Student: The site on mycothiol acetyltransferase mixes prolines, leucines and aromatic rings with charged side chains and exposed loop backbone. How can an antibody satisfy both the greasy and the polar parts?

Target: MSGLLVRRAEPADFPTVARLTVAAYEADGQLKGETGYAPVLADVATRAETGEVLVAADEVTGEVVGAVTFVLPGTPYAELAGPGEAEFRMLAVDPAAQGRGAGAALVGACVARATELGCSAVVICVRSGLAPVARRLYARLGFVRAPEKDWTPLPGVELLGLRLDLTPPA

Starting Fv: VH: EVQLVESGGGLVQPGGSLRLSCEASEIKVSLWRMNWVRQAPGKGLEWVSIILIDGSTLYADSVKGRFTISRDNSKNTMYLQMNSLRAEDTAVYYCARNRGPSYLAFWGQGTLVTVSS VL: QSVLTQPPSVSAAPGQKVTISCSGSSSDFEYMLISWYQQLPGTAPKLLIYDNNYRASGIPDRFSGSKSGTSATLGITGLQTGDEADYYCGTQDKKVGAVVFGGGTKLTVL

Backbone model:
């Protein structure tokens, strides 16, 4: 089976990233419809300007099947990362491309990027009660609960913090 | 350097209305959680309202139904529409920007609203 | 906005150290991230400390933050007369969904 290449998104990728990210969030029940989160997910150009958008693309066809946004503290989409930490958000895999390991490849690329930058940890959040496939992936890759990273952007919307420590044990 | 400049404060009668503005420089207001925080004379800081990146808004119970936060991205400006004003709304009103969920990293200079007959 | 409790005032002489406490009453306090703000007379608040113990850009290291159990502490060493101000702690109140503040502490430098 042909592999996936993880690379930085280019402007030509942005319409595909917008479409698949919205579709993945809809499929997971993470969109409650109305007040503008789908347009935030679709605004890939702004995310690429202020952070690093990575894509997973089929090595043979070039088809983009997944995306993630990697961010550092003090930038617009970084909600959780403190000094020396990195964060990723908006991990999405095309529902039609499930089972190819695109999510693991994208998370692995974020971890590698954070390691390259000398970060002490990668932090993320997941919506409470949603995204069971992603949560199993994160657990498998060594992410653990970080309750101090929990936050509530709206009453009734609970985001649970997770952390992967990049500092080896002494 | 990030700057936030409030304007639109003044003297208004009880039951009146006033609109505050917060113009930002060096950041786009649409990319950050933006807040109004007020301080009555001789009192502490009281959070009033927040507008999130996705346009969702939240309000303190004391102002809910009377105040509306909004933004105009083309003018890089956040607003607070204050209706049905009461004497207890007298305060300096600050705009302030989150950097993370638990803190406000940048503050404007404030604009004074006085509600009095 | 009474989730966080601060003493109304503290005082110390120039050159001394002072601490200002911020306490919460709930088991959630262990997981709260506390910020600290300085408000000099007639001015806007300024962020000093965020996420319990990180200094904001440009804040000298004589300002420090810590948190243990049900209490967070702002420490100021080498007190200067220019440190005379009101000091507030803040945190995200998860019920409100925004930053809320303690009642403030007036620091007087003798």

Tutor: Nonpolar surfaces generally need a close fit, and buried polar groups need partners. Every structure and binding outcome here is computed, not measured. HC and LC mark the antibody's heavy and light chains, unprefixed residues are the target's, and numbering is sequential along each chain. Each candidate is made from and compared with the working design, the best so far.

Student: Should HC W32F be considered a gain-of-binding mutation?

Tutor: No, it is predicted to lose a great deal. The CDR-H1 tryptophan rests against T75 and P76, and with phenylalanine no reliable complex emerges.

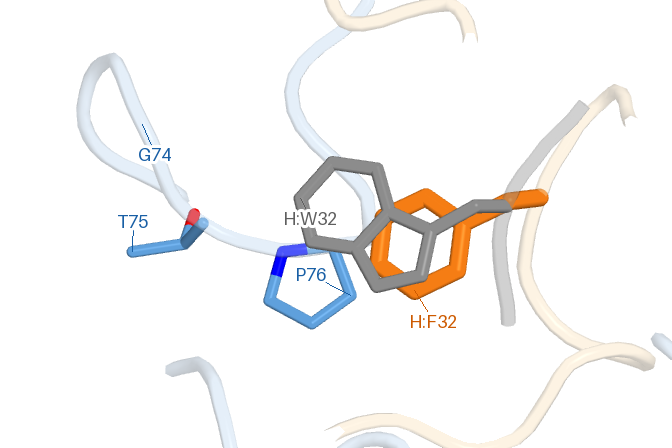
HC W32F is shown near G74, T75 and P76, with the old side chain gray, the new one orange and target residues blue. Here and below, any dashes link polar atoms that lie close in one sampled model; the discussion ignores those that don't recur across predictions.

Student: Does HC W32V tighten or loosen the modelled complex?

Tutor: It loosens it greatly, leaving the antibody's placement uncertain. Neither a smaller ring nor a branched side chain substitutes, suggesting that T75 and P76 need tryptophan's broad face.

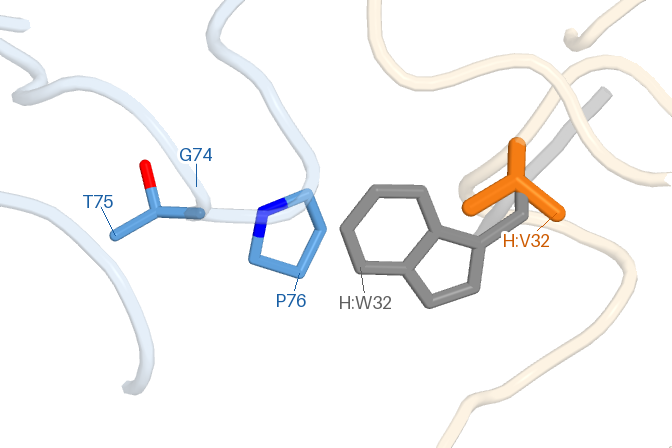
HC W32V is shown beside G74, T75 and P76.

Student: Any binding penalty from LC Y50F?

Tutor: None is predicted, and no bonus either. Both rings at this framework position lie against P83, so the hydroxyl seems dispensable. The working design keeps tyrosine.

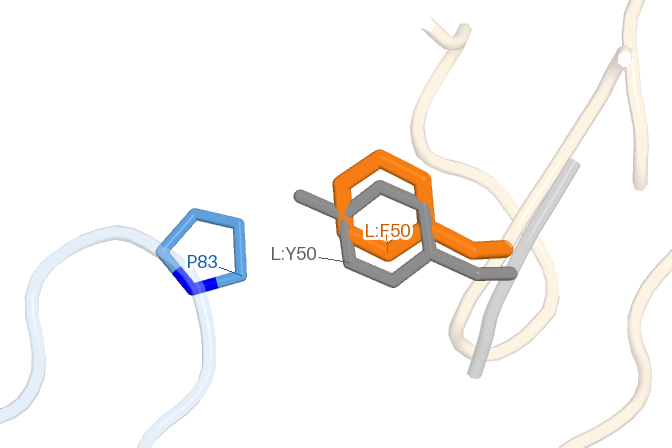
LC Y50F is shown beside P83.

Student: Might LC K95I be expected to bind more poorly?

Tutor: Yes, much poorer binding is expected, with no dependable pose. This CDR-L3 lysine only grazes P155, so its contacts don't explain the loss.

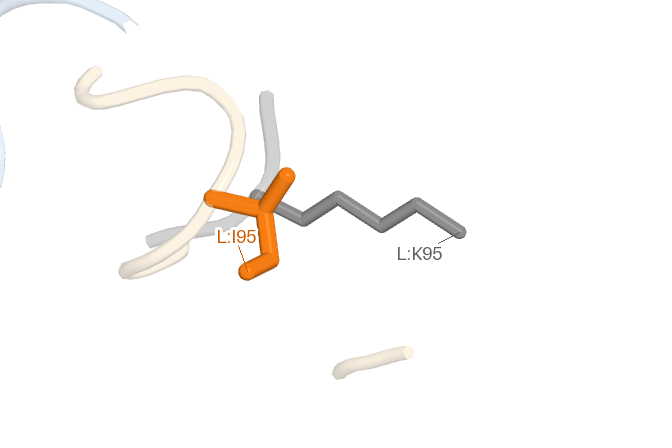
LC K95I is shown with no target residue close enough to draw.

Student: Does HC I53R bind less well than the working design?

Tutor: No, it is predicted to bind better, and is carried forward. In CDR-H2, isoleucine touches only V40. Arginine keeps that contact, reaches Y77, hydrogen-bonds to the P76 backbone and forms a salt bridge with E79. Those gains apparently outweigh having the positive R89 nearby.

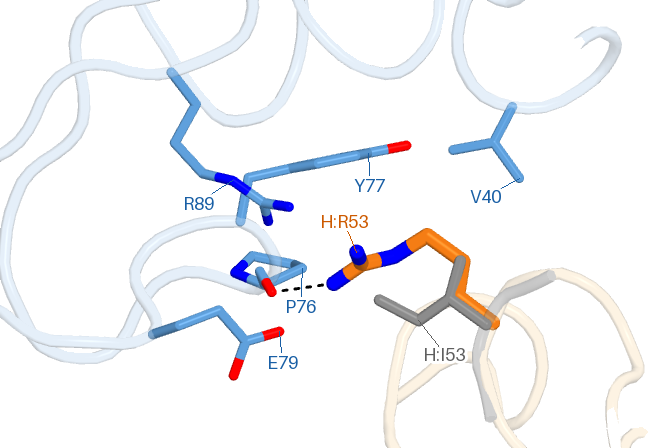
HC I53R is shown among V40, P76, Y77, E79 and R89.

Student: Does HC L31M + HC D54E + LC Q92I count as a gain?

Tutor: No, predicted binding drops sharply, and no trustworthy pose remains. Beforehand, HC L31 meets T46 and P76, HC D54 meets Y37, and LC Q92 lies against W151 while hydrogen-bonding to the T152 backbone. Isoleucine's side chain cannot make that bond, but any of these mutations could be responsible.

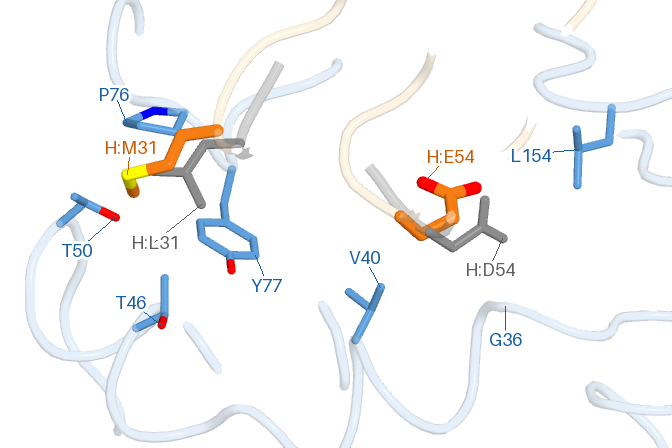
HC D54E and HC L31M are shown with G36, V40, T46, P76 and Y77.

Student: Does HC R53V tighten or loosen the complex?

Tutor: It loosens the modelled complex. Valine retains V40 but gives up Y77, the P76 hydrogen bond and the E79 salt bridge. Like the original isoleucine, it probably lacks the reach and charge this spot favors.

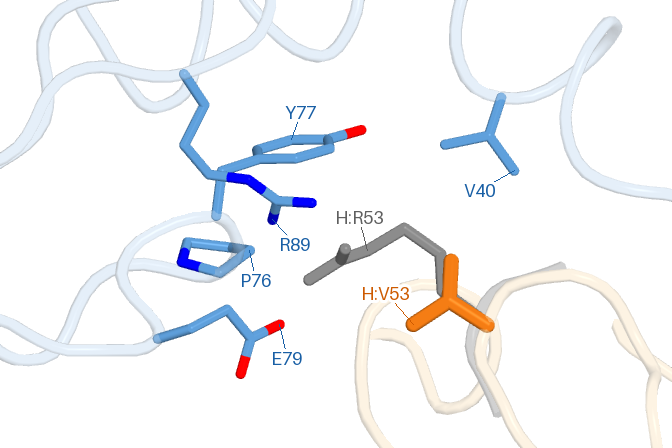
HC R53V is shown among V40, P76, Y77, E79 and R89.

Student: Any penalty from HC G100R?

Tutor: Yes, a predicted penalty. The CDR-H3 glycine hardly meets E79, whereas arginine contacts L80 and hydrogen-bonds to the E79 and L80 backbone. HC R33 also gains W151, and HC P101 gains E79. However, the new charge sits near K149, and HC R53 loses V40. Repulsion or lost glycine flexibility may outweigh the additions.

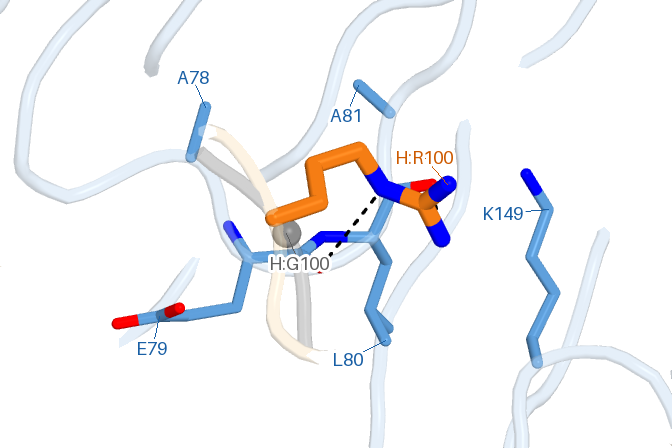
HC G100R is shown near E79, L80 and K149.

Student: Might HC L31Y + HC S56K + LC K95E bind more poorly?

Tutor: Yes, far poorer binding is expected. In the working design, HC L31 touches T46 and P76, HC S56 touches L154, and LC K95 brushes P155. The candidate has no convincing placement, and added bulk can't be separated from charge changes as the cause.

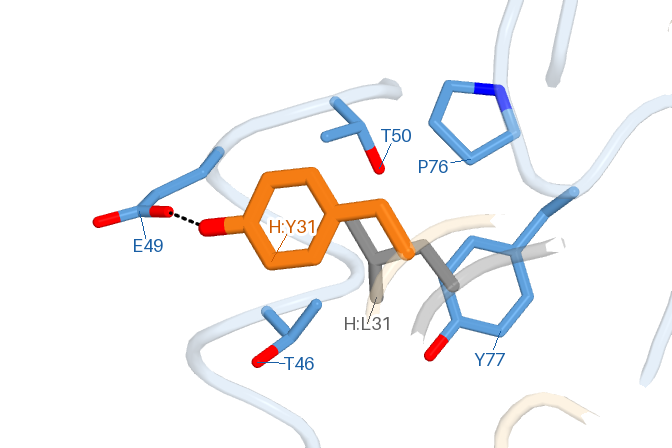
HC L31Y is shown near T46, E49, T50, P76 and Y77.

Student: Does LC Y54R bind less well than the working design?

Tutor: Yes, less well in the prediction. Either CDR-L2 side chain reaches P83, but a flat aromatic face probably suits the proline ring better than flexible, charged arginine does.

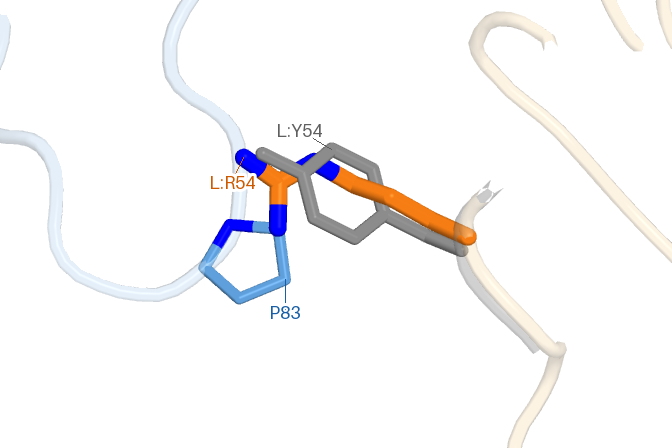
LC Y54R is shown beside P83.

Student: Should LC Y31V + LC Y50G + LC Q92G be considered a gain?

Tutor: No, the computed loss is large, with no reliable binding arrangement. The mutations remove the rings against P147 and P83, along with the glutamine serving W151 and T152. Lost surface coverage is a plausible cause, though each mutation's share is unknown.

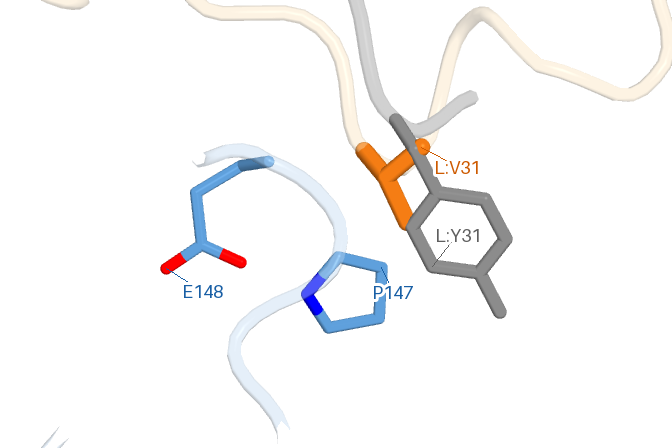
LC Y31V is shown beside P147 and E148.

Student: In the model, does HC P101Y tighten or loosen the complex?

Tutor: It tightens the modelled complex and joins the working design. Proline in CDR-H3 contacts only W151. Tyrosine spans L80 and W151 and hydrogen-bonds to the E148 and D150 backbone, while its own backbone bonds to that of E79. LC K94 gains hydrogen bonds with E148, D150 and T152, although HC R53 loses V40 and LC Q92 loses its T152 bond. Bridging the two target loops plausibly drives the gain.

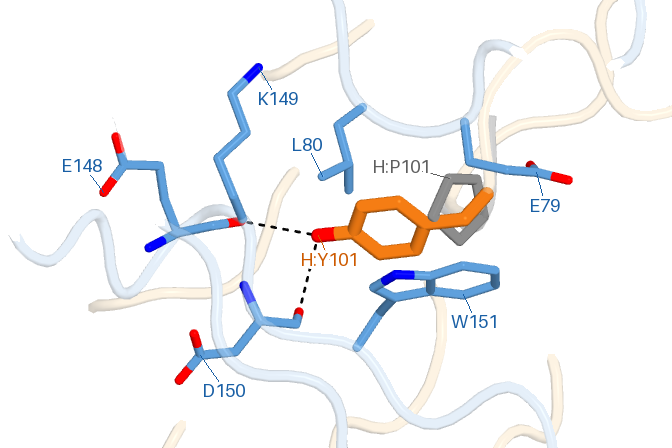
HC P101Y is shown among E79, L80, E148, D150 and W151.

Student: Any penalty from HC L31Q + HC D54G + LC Y54G?

Tutor: Yes, a large predicted one, and the antibody sits differently. HC position 31 leaves T46 and P76 for a backbone hydrogen bond to W151. HC position 54 leaves G36 and Y37 to bond backbone to backbone with E79. LC position 54 loses P83 and finds no steady partner. The new bonds belong to another pose, so they don't show a better local fit.

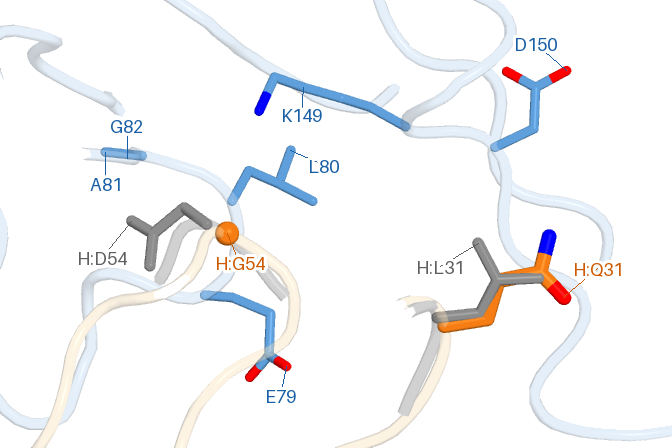
HC D54G and HC L31Q are shown near E79, L80, K149 and D150, with the old binder laid onto the new pose.

Student: Might LC G97A be expected to bind more poorly?

Tutor: Yes, much poorer binding is expected. The CDR-L3 glycine skims T152, while alanine meets L154 and P155. LC Q92 regains its T152 bond and LC K94 settles against T152, but that lysine loses its E148 and D150 bonds, and HC S56 loses L154. The added methyl seems to disturb its present neighbors.

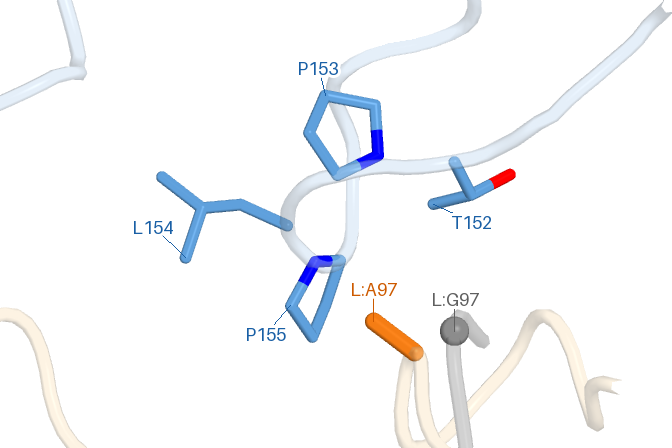
LC G97A is shown beside T152, P153, L154 and P155.

Student: Does HC Y101F + LC Q92H + LC G97A bind less well than the working design?

Tutor: No, it is predicted to bind better, and all three are kept. HC F101 lacks tyrosine's bonds to E148 and D150, but retains L80, W151 and the E79 backbone bond, and adds K149. Where glutamine only brushes W151 and T152, LC H92 sits against both and bonds to the T152 backbone. LC A97 contacts T152 and L154. HC R33 gains W151, while LC K94 trades its hydrogen bonds for contact with D150. Since the alanine alone is harmful, its effect apparently depends on its companions, and no single mutation earns the credit.

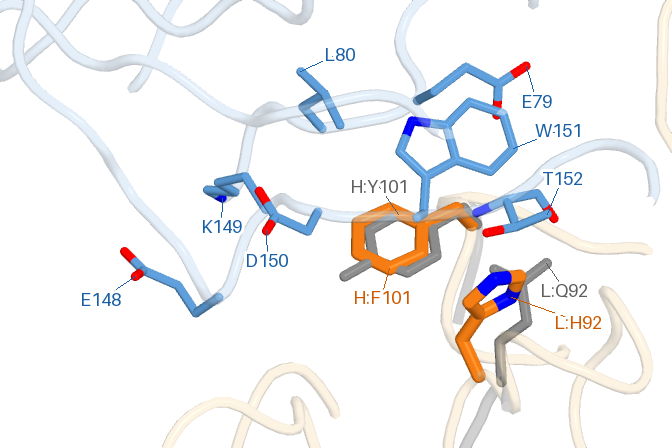
HC Y101F and LC Q92H are shown among E79, L80, K149, W151 and T152.

Student: Is HC L52A + LC Y31F + LC L33D a gain-of-binding candidate?

Tutor: No, it loses heavily in predicted binding. HC A52 loses leucine's contact with L154, LC F31 still meets P147, and LC D33 scarcely reaches E148, where leucine rests. Lost nonpolar contact and an acid near glutamate are both suspects, but neither is isolated.

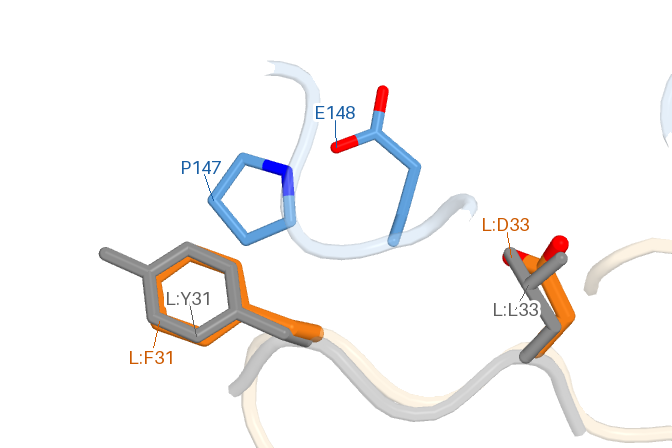
LC Y31F and LC L33D are shown beside P147 and E148.

Student: Which design is best overall?

Tutor: The one carrying HC I53R + HC P101F + LC Q92H + LC G97A. Its interface is confidently modelled, and its predicted binding is far better than the starting design's.

Final Fv: VH: EVQLVESGGGLVQPGGSLRLSCEASEIKVSLWRMNWVRQAPGKGLEWVSIILRDGSTLYADSVKGRFTISRDNSKNTMYLQMNSLRAEDTAVYYCARNRGFSYLAFWGQGTLVTVSS VL: QSVLTQPPSVSAAPGQKVTISCSGSSSDFEYMLISWYQQLPGTAPKLLIYDNNYRASGIPDRFSGSKSGTSATLGITGLQTGDEADYYCGTHDKKVAAVVFGGGTKLTVL

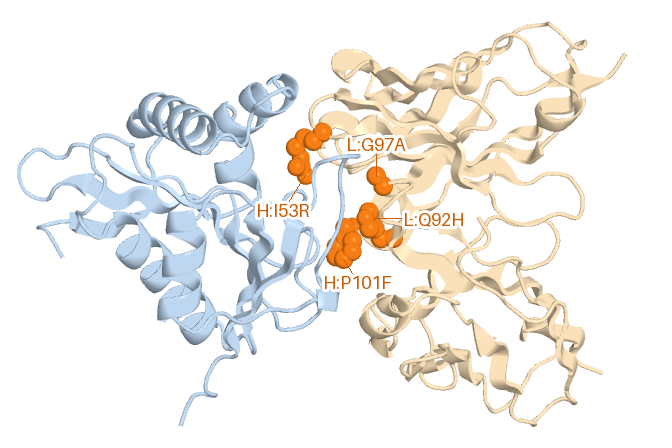
The final complex is shown with the target pale blue, the binder pale orange and side chains that differ from the start as orange spheres.

Student: So what does this target want from a binder?

Tutor: The predictions favor a long, positive side chain at HC 53, joining HC R33 at E79, and an aromatic ring at HC 101 spanning L80 and W151. They favor rings against prolines: tryptophan at HC 32 for P76 and, for P83, tyrosine at LC 54 with tyrosine or phenylalanine at LC 50. Along W151 to L154, LC H92 and LC A97 are supported as a set with HC F101. Keeping the leucines at HC 31, HC 52 and LC 33, along with HC D54, looks prudent, though that evidence comes only from combined mutations.

They argue against shrinking HC W32, short nonpolar side chains at HC 53, arginine at HC 100 or LC 54, isoleucine at LC 95, and LC G97A without its companions. Extra contacts appear to help only when the surrounding charges and neighboring loops can accommodate them.